Designing an antibody Fv against a bacterial UBP-type domain

One aspartate stood out on the target, a bacterial UBP-type domain-containing protein: in the starting complex, residues from two heavy-chain loops converged on it. Every structure here was generated by a model, and the effects on binding were predicted from those interfaces rather than measured.

Target sequence: MSCEHENMIKITETTTHECETCVQQEDEWVHLRMCMTCGYVGCCDSSKNKHARKHYMRNDHPIIRSVESGEDWRYCYIDKEIL

Starting Fv: VH: EVQLVESGGGLVQPGGSLRLSCAASGFTFDIYRMNWVRQAPGKGLEWVGEIRLQSVSYTTHYAESVKGRFTISRDDSKNSLYLQMNSLKTEDTAVYYCARARLYLGPGGKGTNGLDPWGQGTTVTVSS VL: DIVMTQTPLSLSVTPGQPASISCKSSQSLVDDDGDTWLNWVLQKPGQSPQRLIYEVSNRASGVPDRFSGSGSGTDFTLKISRVEAEDVGVYYCMQTLELITFGQGTKLEIK

Modelled complex:
Amino acid sequence: MSCEHENMIKITETTTHECETCVQQEDEWVHLRMCMTCGYVGCCDSSKNKHARKHYMRNDHPIIRSVESGEDWRYCYIDKEIL
Amino acid sequence: EVQLVESGGGLVQPGGSLRLSCAASGFTFDIYRMNWVRQAPGKGLEWVGEIRLQSVSYTTHYAESVKGRFTISRDDSKNSLYLQMNSLKTEDTAVYYCARARLYLGPGGKGTNGLDPWGQGTTVTVSS
Amino acid sequence: DIVMTQTPLSLSVTPGQPASISCKSSQSLVDDDGDTWLNWVLQKPGQSPQRLIYEVSNRASGVPDRFSGSGSGTDFTLKISRVEAEDVGVYYCMQTLELITFGQGTKLEIK
Repeated sequence: MSCEHENMIKITETTTHECETCVQQEDEWVHLRMCMTCGYVGCCDSSKNKHARKHYMRNDHPIIRSVESGEDWRYCYIDKEIL
Repeated sequence: EVQLVESGGGLVQPGGSLRLSCAASGFTFDIYRMNWVRQAPGKGLEWVGEIRLQSVSYTTHYAESVKGRFTISRDDSKNSLYLQMNSLKTEDTAVYYCARARLYLGPGGKGTNGLDPWGQGTTVTVSS
Repeated sequence: DIVMTQTPLSLSVTPGQPASISCKSSQSLVDDDGDTWLNWVLQKPGQSPQRLIYEVSNRASGVPDRFSGSGSGTDFTLKISRVEAEDVGVYYCMQTLELITFGQGTKLEIK
């Protein structure tokens, strides 16, 4: 089911494979998510810092994708559904 | 290359209306929250209001001093921000700036928090 | 509204000497995740405001090392280690935790 916010998808790929904020703070993450609006890569909700969710909450960029190997799903924080 | 340019300022009588425009260029306009800030002659900066993104239905917030009289809107297809000012008072006399909210990219991250860039401003004079 | 209070409101400094500006907020600027939403803005004579410091202590691009920010919670300080003529202008602290509010401004002049 498509999310009504798919017009916010502007970036579909990244070369970044780490949570940049966690690296700067010398912290760890569980899984990585990319903001599909601006390309920021942050850690998932299972991680200590939850940087991907905070990025969404502060910027109104609702759509992420997994950048983990073997995963191709996208998620909308506003509609709370996989795309 | 990143620019914001305000226009539409002028002289208006108390009780009148005026619409300001802010033209954006050099960046992807529709992914940023936008703000209006004003500065009365010889005074400090005063935040006027913000408008958020289409994803959150363009939610707006205003300073109490302008609430109910001013309306912020944006047209993402034209890279433009607007301020509709109604029921103007002499206290609304100021230079009006538009300013872009930066994206949050984590604590201490580059390019996070604050307002950048600011436009050059447009002058509104409310006088009888 | 979060009220921001700056001291002093005016500062006259001999070139080469340090300057210090205080900003106090009416409530903590620390969010639930530990980020502190305090910024400094500079307005040089005849110019639009420009970003100087973000998130307490981070210099914006092009801001010289002589500028430093510090503080926590409700008490913040901007320091200029060695004032130069180009530093004249009005300095504002600005909170972005809940909407946006500015301090009254501190006018820095060279004497």

The prefixes H: and L: mark the binder's heavy and light chains, and target residues carry no prefix. Numbering is sequential along each chain, not by an antibody scheme.

The aspartate, Asp60, was surrounded by H:Arg33 of CDR-H1 and by H:Arg52, H:Leu53, H:Ser55 and H:Val56 of CDR-H2. CDR-H1 also met Lys10, CDR-H3 stretched from His61 to Thr21, and aspartates in CDR-L1 faced Lys54 and Arg58. Each mutant was built on the best design so far, the incumbent, and compared with it.

1. H:P107H/L:I100P strengthened the modelled interaction and became the incumbent. In CDR-H3, H:Pro107 had rested on Thr21, whereas histidine only grazed Thr21, Gln24 and Gln25. The CDR-L3 position made no lasting contact in either form, and Lys54 lost its bonds to H:Tyr104 and L:Asp35. The contacts did not explain the gain.

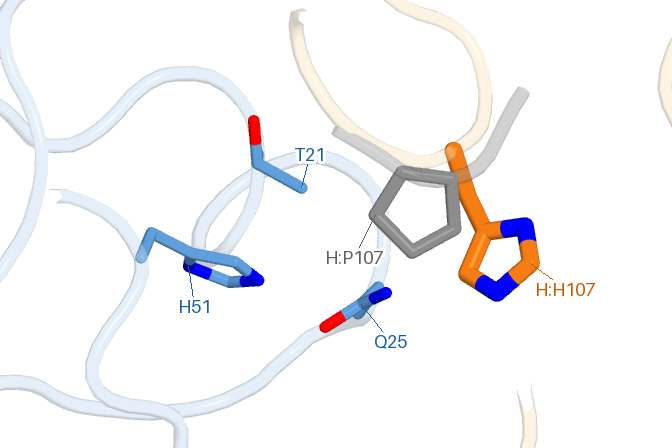
H:P107H near Thr21, Gln25 and His51, with the old side chain gray, the new one orange and target residues blue. Only one of the repeated predictions is pictured each time, with dashes for its possible hydrogen bonds; the text goes by what most predictions agree on, which may be fewer bonds.

2. With H:L103T/H:H107T, the modelled interaction got weaker. H:Leu103 in CDR-H3 had lain against Cys38, Asn59 and His61, but the shorter, more polar threonine kept only Asn59. H:Thr107 reached Glu20, while H:Tyr104 came off Arg58 and H:Leu105 off Tyr40. Poorer packing along the loop was the likely cost.

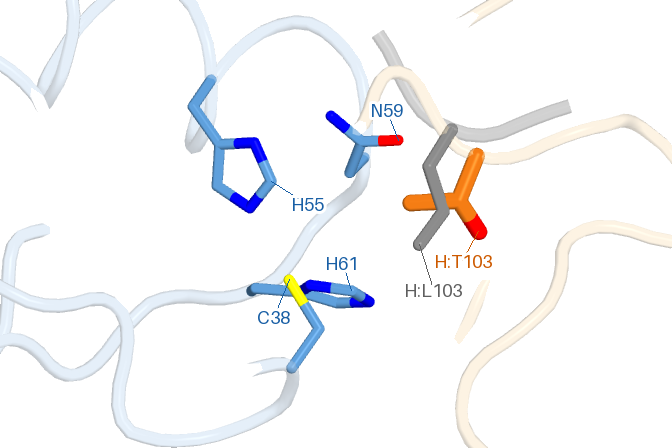
H:L103T beside Cys38, His55, Asn59 and His61.

3. H:I31Y/H:L103Q made the modelled interaction far weaker. H:Ile31 in CDR-H1 had nestled against Lys10, Thr37 and His61, its backbone hydrogen-bonded to His61, which H:Leu103 also touched. The mutant could not be placed reliably, so its contacts were unknown. Added bulk or polarity may have disturbed this shared patch.

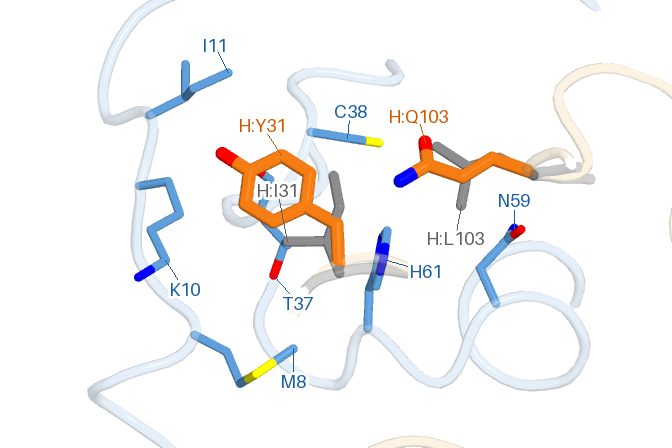
H:I31Y/H:L103Q with Lys10, Thr37, Cys38, Asn59 and His61.

4. H:T28I/H:V56I/H:R102P/H:L105G gave a stronger modelled interaction, and all four mutations were carried forward. H:Ile28 in CDR-H1 settled against Lys10, which threonine had only brushed, plausibly because isoleucine suits lysine's hydrocarbon stem. H:Ile56 stayed against Asp60, and H:Pro102 remained at the edge of Asn59. H:Gly105 gave up leucine's firm contact with Tyr40 but may have let CDR-H3 bend more comfortably. No single mutation could be credited.

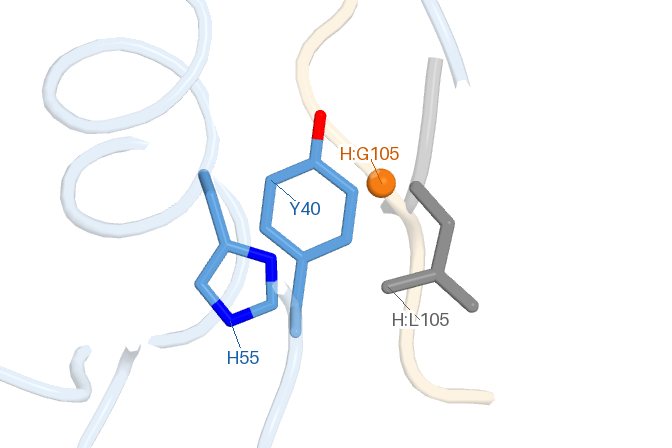
H:L105G near Tyr40 and His55.

5. The modelled interaction weakened with H:L53Q/H:G106L/H:H107E/H:G109L. H:Gln53 kept leucine's contact with Asp60 and added Met8 and a hydrogen bond to the Asn59 backbone. H:Leu106 lay against Cys38 and Tyr40 but lacked glycine's backbone hydrogen bond to Tyr40. H:Glu107 had no stable partner, and H:Leu109 merely skimmed Gln24. Replacing two glycines may have strained CDR-H3.

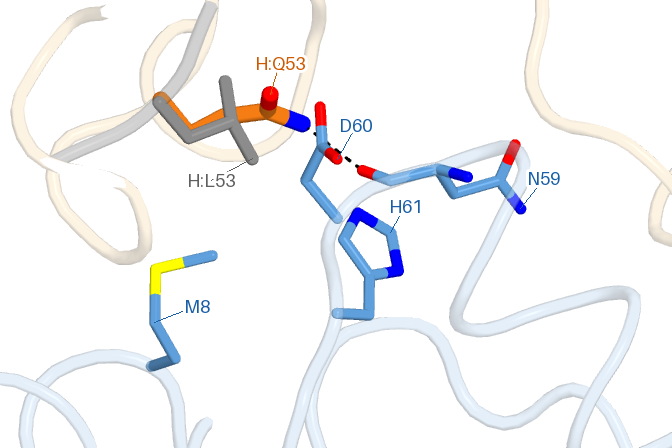
H:L53Q among Met8, Asn59, Asp60 and His61.

6. H:I28V/H:I31P/H:G106A left the modelled interaction weaker than the incumbent's. Both new CDR-H1 residues retained their predecessors' contacts, although smaller side chains may have filled the space less well. H:Ala106 lost the backbone hydrogen bond to Tyr40, as leucine had, suggesting that this bond relied on a shape easiest for glycine. The salt bridge from H:Arg52 to Asp60 also disappeared.

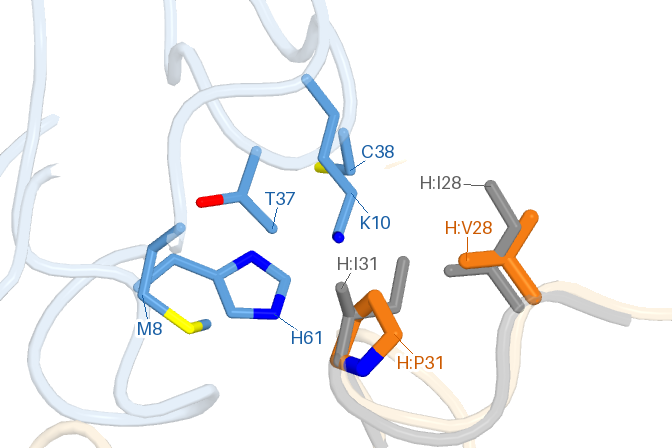
H:I28V/H:I31P with Met8, Lys10, Thr37 and His61.

7. For H:R33E/H:L103V/L:W37R, the modelled interaction was weaker. H:Arg33 had formed a salt bridge with Asp60 and hydrogen bonds to the backbone of Met57 and Arg58, and glutamate kept none of these. H:Val103 no longer reached Cys38. In CDR-L1, the tryptophan lying against Arg58 became a like charge beside it. Both charge changes probably worked against the mutant, despite a new bridge from L:Asp33 to Arg58.

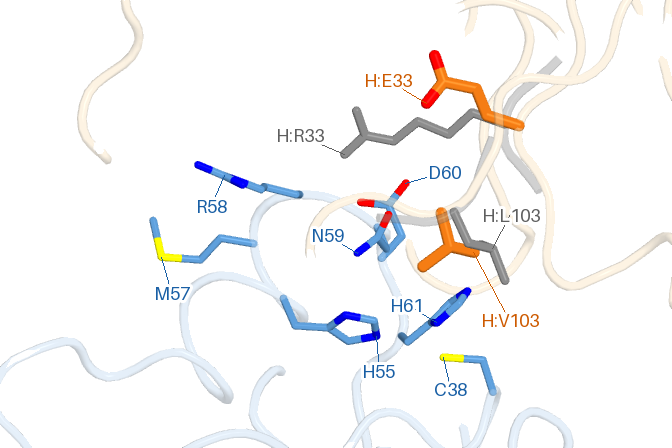
H:R33E/H:L103V with Cys38, Met57, Arg58, Asn59, Asp60 and His61.

8. H:D30W/H:S55H/H:Y104E weakened the modelled interaction sharply. H:Trp30 traded a salt bridge with Lys10 for contact with Met8. H:His55 covered more surface than serine but lost the backbone hydrogen bond to His5, and H:Glu104 lost the one to Asn59. Bonds from H:Gln54 to Asn7 and L:Asp33 to Lys54 went too. Extra bulk apparently could not replace these polar links.

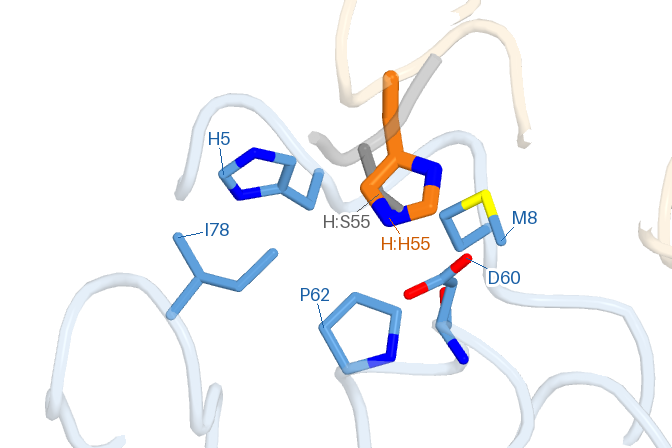
H:S55H among His5, Met8, Asp60, Pro62 and Ile78.

9. A weaker modelled interaction followed from H:L53H/H:S55Y/H:P102V. H:His53 added Met8 and a hydrogen bond to the Asn59 backbone. H:Tyr55 reached Met8 and Ile78 but, like histidine there, forfeited the backbone bond to His5, a possible cause of the decline. H:Val102 stayed marginal. In CDR-L1, a bridge to Lys54 was lost and one to Arg58 gained.

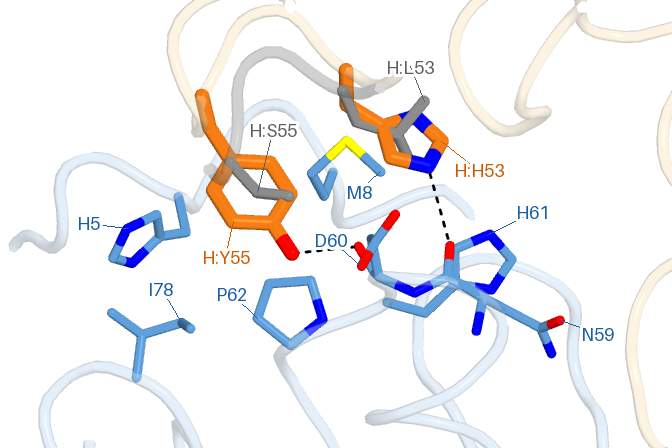
H:L53H/H:S55Y with His5, Met8, Asn59, Asp60 and Ile78.

10. Under H:S55Y/H:L103Y, the modelled interaction became much weaker. H:Tyr55 again exchanged the His5 hydrogen bond for broader contact, and H:Tyr103 added the target's His55 to leucine's partners. Touching more residues does not guarantee a better fit, and the rings may have crowded sites suited to smaller side chains.

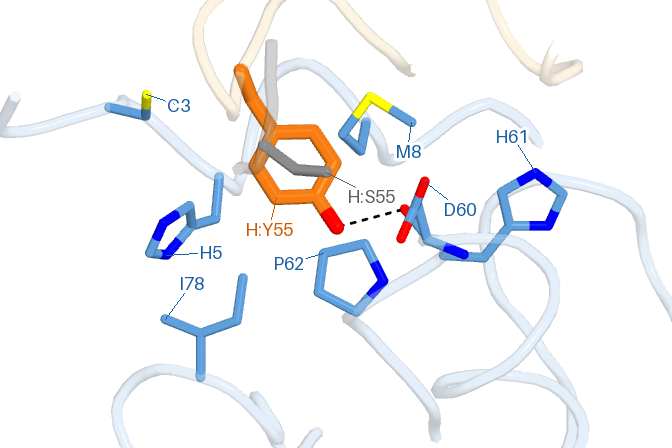
H:S55Y beside His5, Met8, Asp60, Pro62 and Ile78.

11. H:H107A/L:W37F left the modelled interaction about the same, and the incumbent stayed. Alanine replaced histidine's scattered glancing contacts with a faint one to Cys38, while L:Phe37 lay against Arg58 as tryptophan had. The smaller ring seemed sufficient. H:Arg52 lost its bridge to Asp60, and L:Asp35 gained one to Arg58.

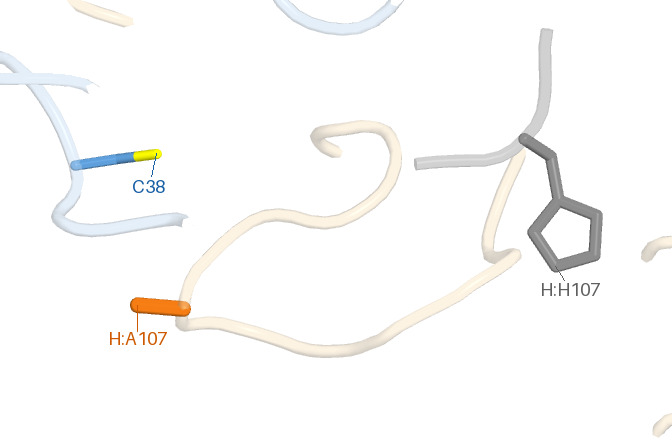
H:H107A near Cys38, with the old binder laid onto the new pose.

12. H:G105L/H:H107P, which restored two starting residues, weakened the modelled interaction. Leucine regained Tyr40 and proline regained Thr21, where glycine and histidine had made only light contacts. The closer packing did not explain the loss, which may instead have reflected the shape of CDR-H3.

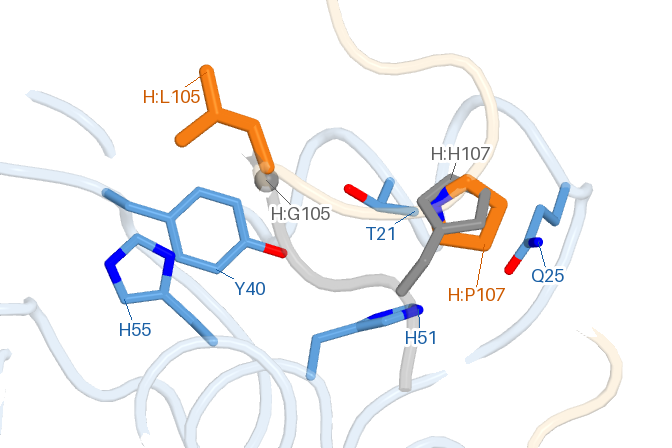
H:G105L/H:H107P near Thr21, Gln25 and Tyr40, with the old binder laid onto the new pose.

13. The modelled interaction was essentially unchanged by H:G108A/L:D35Y, which was not kept. H:Ala108 brushed Glu20, whereas glycine had brushed Lys54 and Arg58. L:Asp35 had lacked a steady partner in the incumbent, and tyrosine reached Thr21. That contact may have offset the loss of the bridge between H:Arg52 and Asp60.

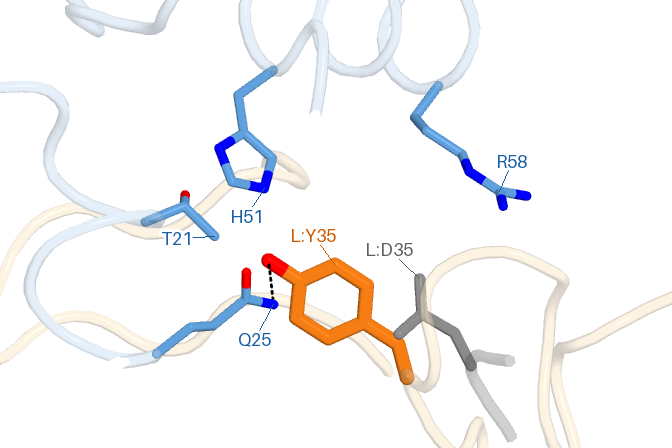
L:D35Y with Thr21, Gln25, His51 and Arg58.

14. H:G105L/H:H107P/H:G109N produced a weaker modelled interaction. The Tyr40 and Thr21 contacts of mutant 12 returned, now with a backbone hydrogen bond from H:Leu105 to Thr21. H:Asn109 grazed Gln24 instead of Arg58, and H:Arg52 lost its salt bridge. The asparagine did not rescue the restored pair.

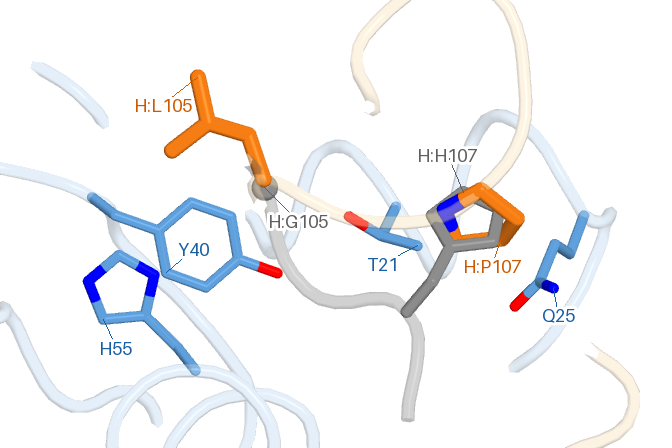
H:G105L/H:H107P near Thr21, Gln25, Tyr40 and His55, with the old binder laid onto the new pose.

15. With H:R52L/L:D33N/L:D35Q, the modelled interaction got far weaker. H:Leu52 still touched Asp60 but could not pair with its charge. L:Asn33 lost aspartate's bridge to Lys54, and L:Gln35 found no partner. Mutants 11 and 13 had tolerated losing the H:Arg52 bridge while keeping the arginine, so the damage probably reflected the wider removal of complementary charge.

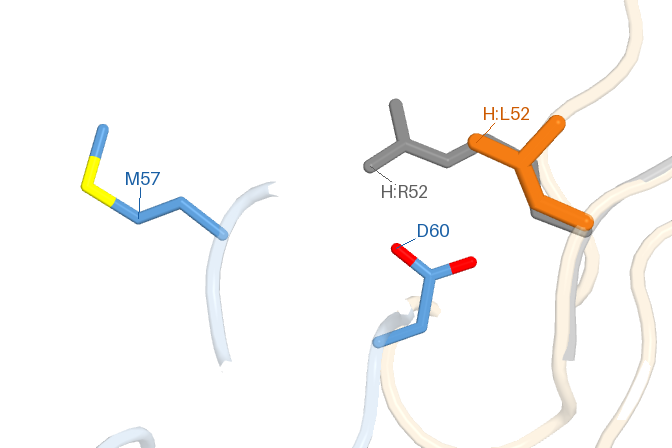
H:R52L beside Met57 and Asp60.

16. H:L53N/H:G105V/H:G108S greatly weakened the modelled interaction. H:Leu53 had leaned on Asp60, while the two glycines had only skirted the target. No dependable arrangement emerged for the mutant, so contacts offered no explanation. One possibility was that branched valine restricted a backbone turn that glycine allowed.

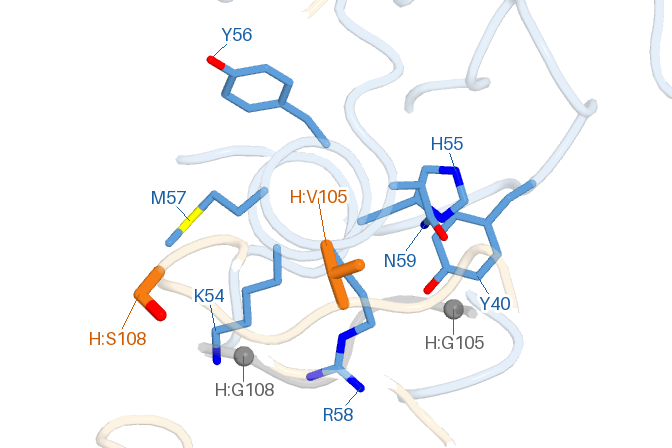
H:G105V/H:G108S near Tyr40, Lys54, His55, Arg58 and Asn59, with the mutant laid onto the earlier design's pose.

17. H:R33K/H:A101R/L:D31K made the modelled interaction stronger and became the incumbent. H:Lys33 preserved the Asp60 bridge and the hydrogen bond to the Arg58 backbone, dropped the one to Met57, and added contact with Asn59. Neither of the other positions held a steady contact before or after. Elsewhere, H:Tyr104 settled against His55, L:Asp33 paired with Arg58, and L:Asp35 with Lys54. These indirect gains may have mattered, but no mutation was isolated as their cause.

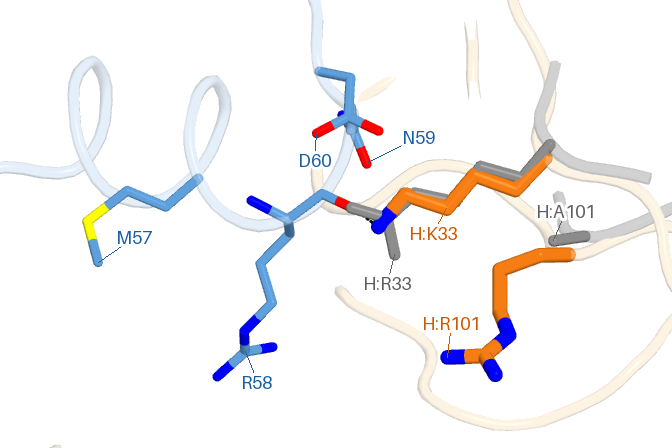
H:R33K/H:A101R with Met57, Arg58, Asn59 and Asp60.

18. H:R52E/H:Y104F/H:G105S resulted in a much weaker modelled interaction. H:Glu52 put a negative charge beside Asp60, where arginine had formed a salt bridge. H:Phe104 retained tyrosine's contacts, and both it and H:Ser105 rested against Tyr40. Repulsion was the likeliest cause, though losing the glycine may have contributed.

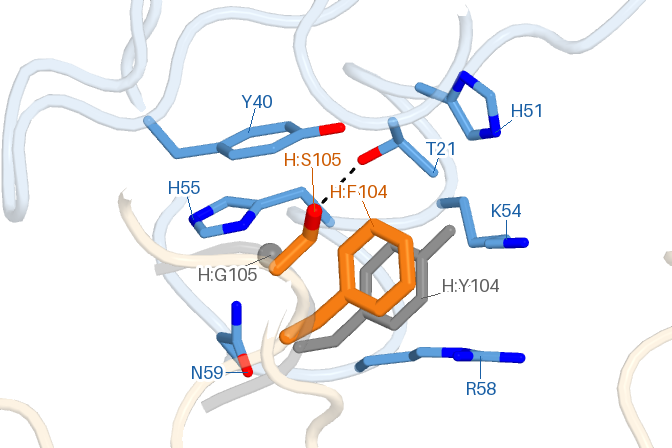
H:Y104F/H:G105S with Tyr40, Lys54, His55, Arg58 and Asn59.

The best design was mutant 17, which also carried the mutations of mutants 1 and 4. Its modelled interaction was far stronger than that of the starting Fv, and its interface was predicted with confidence.

Final Fv: VH: EVQLVESGGGLVQPGGSLRLSCAASGFIFDIYKMNWVRQAPGKGLEWVGEIRLQSISYTTHYAESVKGRFTISRDDSKNSLYLQMNSLKTEDTAVYYCARRPLYGGHGGKGTNGLDPWGQGTTVTVSS VL: DIVMTQTPLSLSVTPGQPASISCKSSQSLVKDDGDTWLNWVLQKPGQSPQRLIYEVSNRASGVPDRFSGSGSGTDFTLKISRVEAEDVGVYYCMQTLELPTFGQGTKLEIK

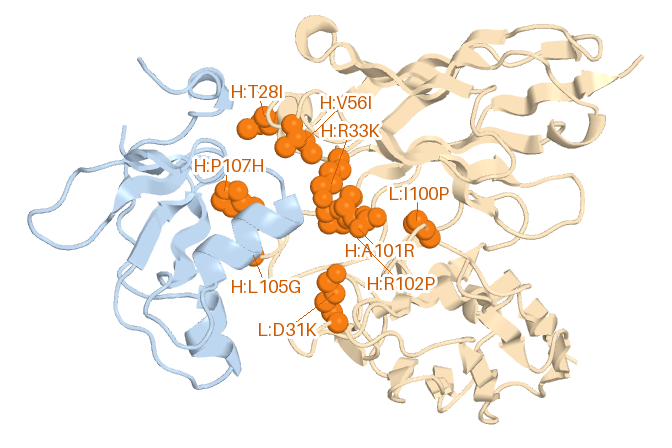
The final complex, with the target pale blue, the binder pale orange and side chains that differ from the start as orange spheres.

Because mutations always came in groups, the preferences at single positions remained inferences. Above all, the predictions favored matching the target's charges. Asp60 was best served by positive side chains, H:Lys33 and H:Arg52, flanked by aliphatic H:Leu53 and H:Ile56. Lys54 and Arg58 paired with acidic L:Asp33 and L:Asp35, supported by the aromatic rings of H:Tyr104 and L:Trp37. Lys10 took both an acid, H:Asp30, and hydrophobic neighbors, H:Ile28 and H:Ile31.

The predictions also favored modest size: leucine at H:103 against Cys38, Asn59 and His61, serine at H:55 with its backbone bond to His5, and glycines at H:105 and H:106. They argued against acids facing Asp60, stripping several complementary charges at once, large rings at H:31, H:55 or H:103, and pairing leucine at H:105 with proline at H:107, even where such changes touched more of the target.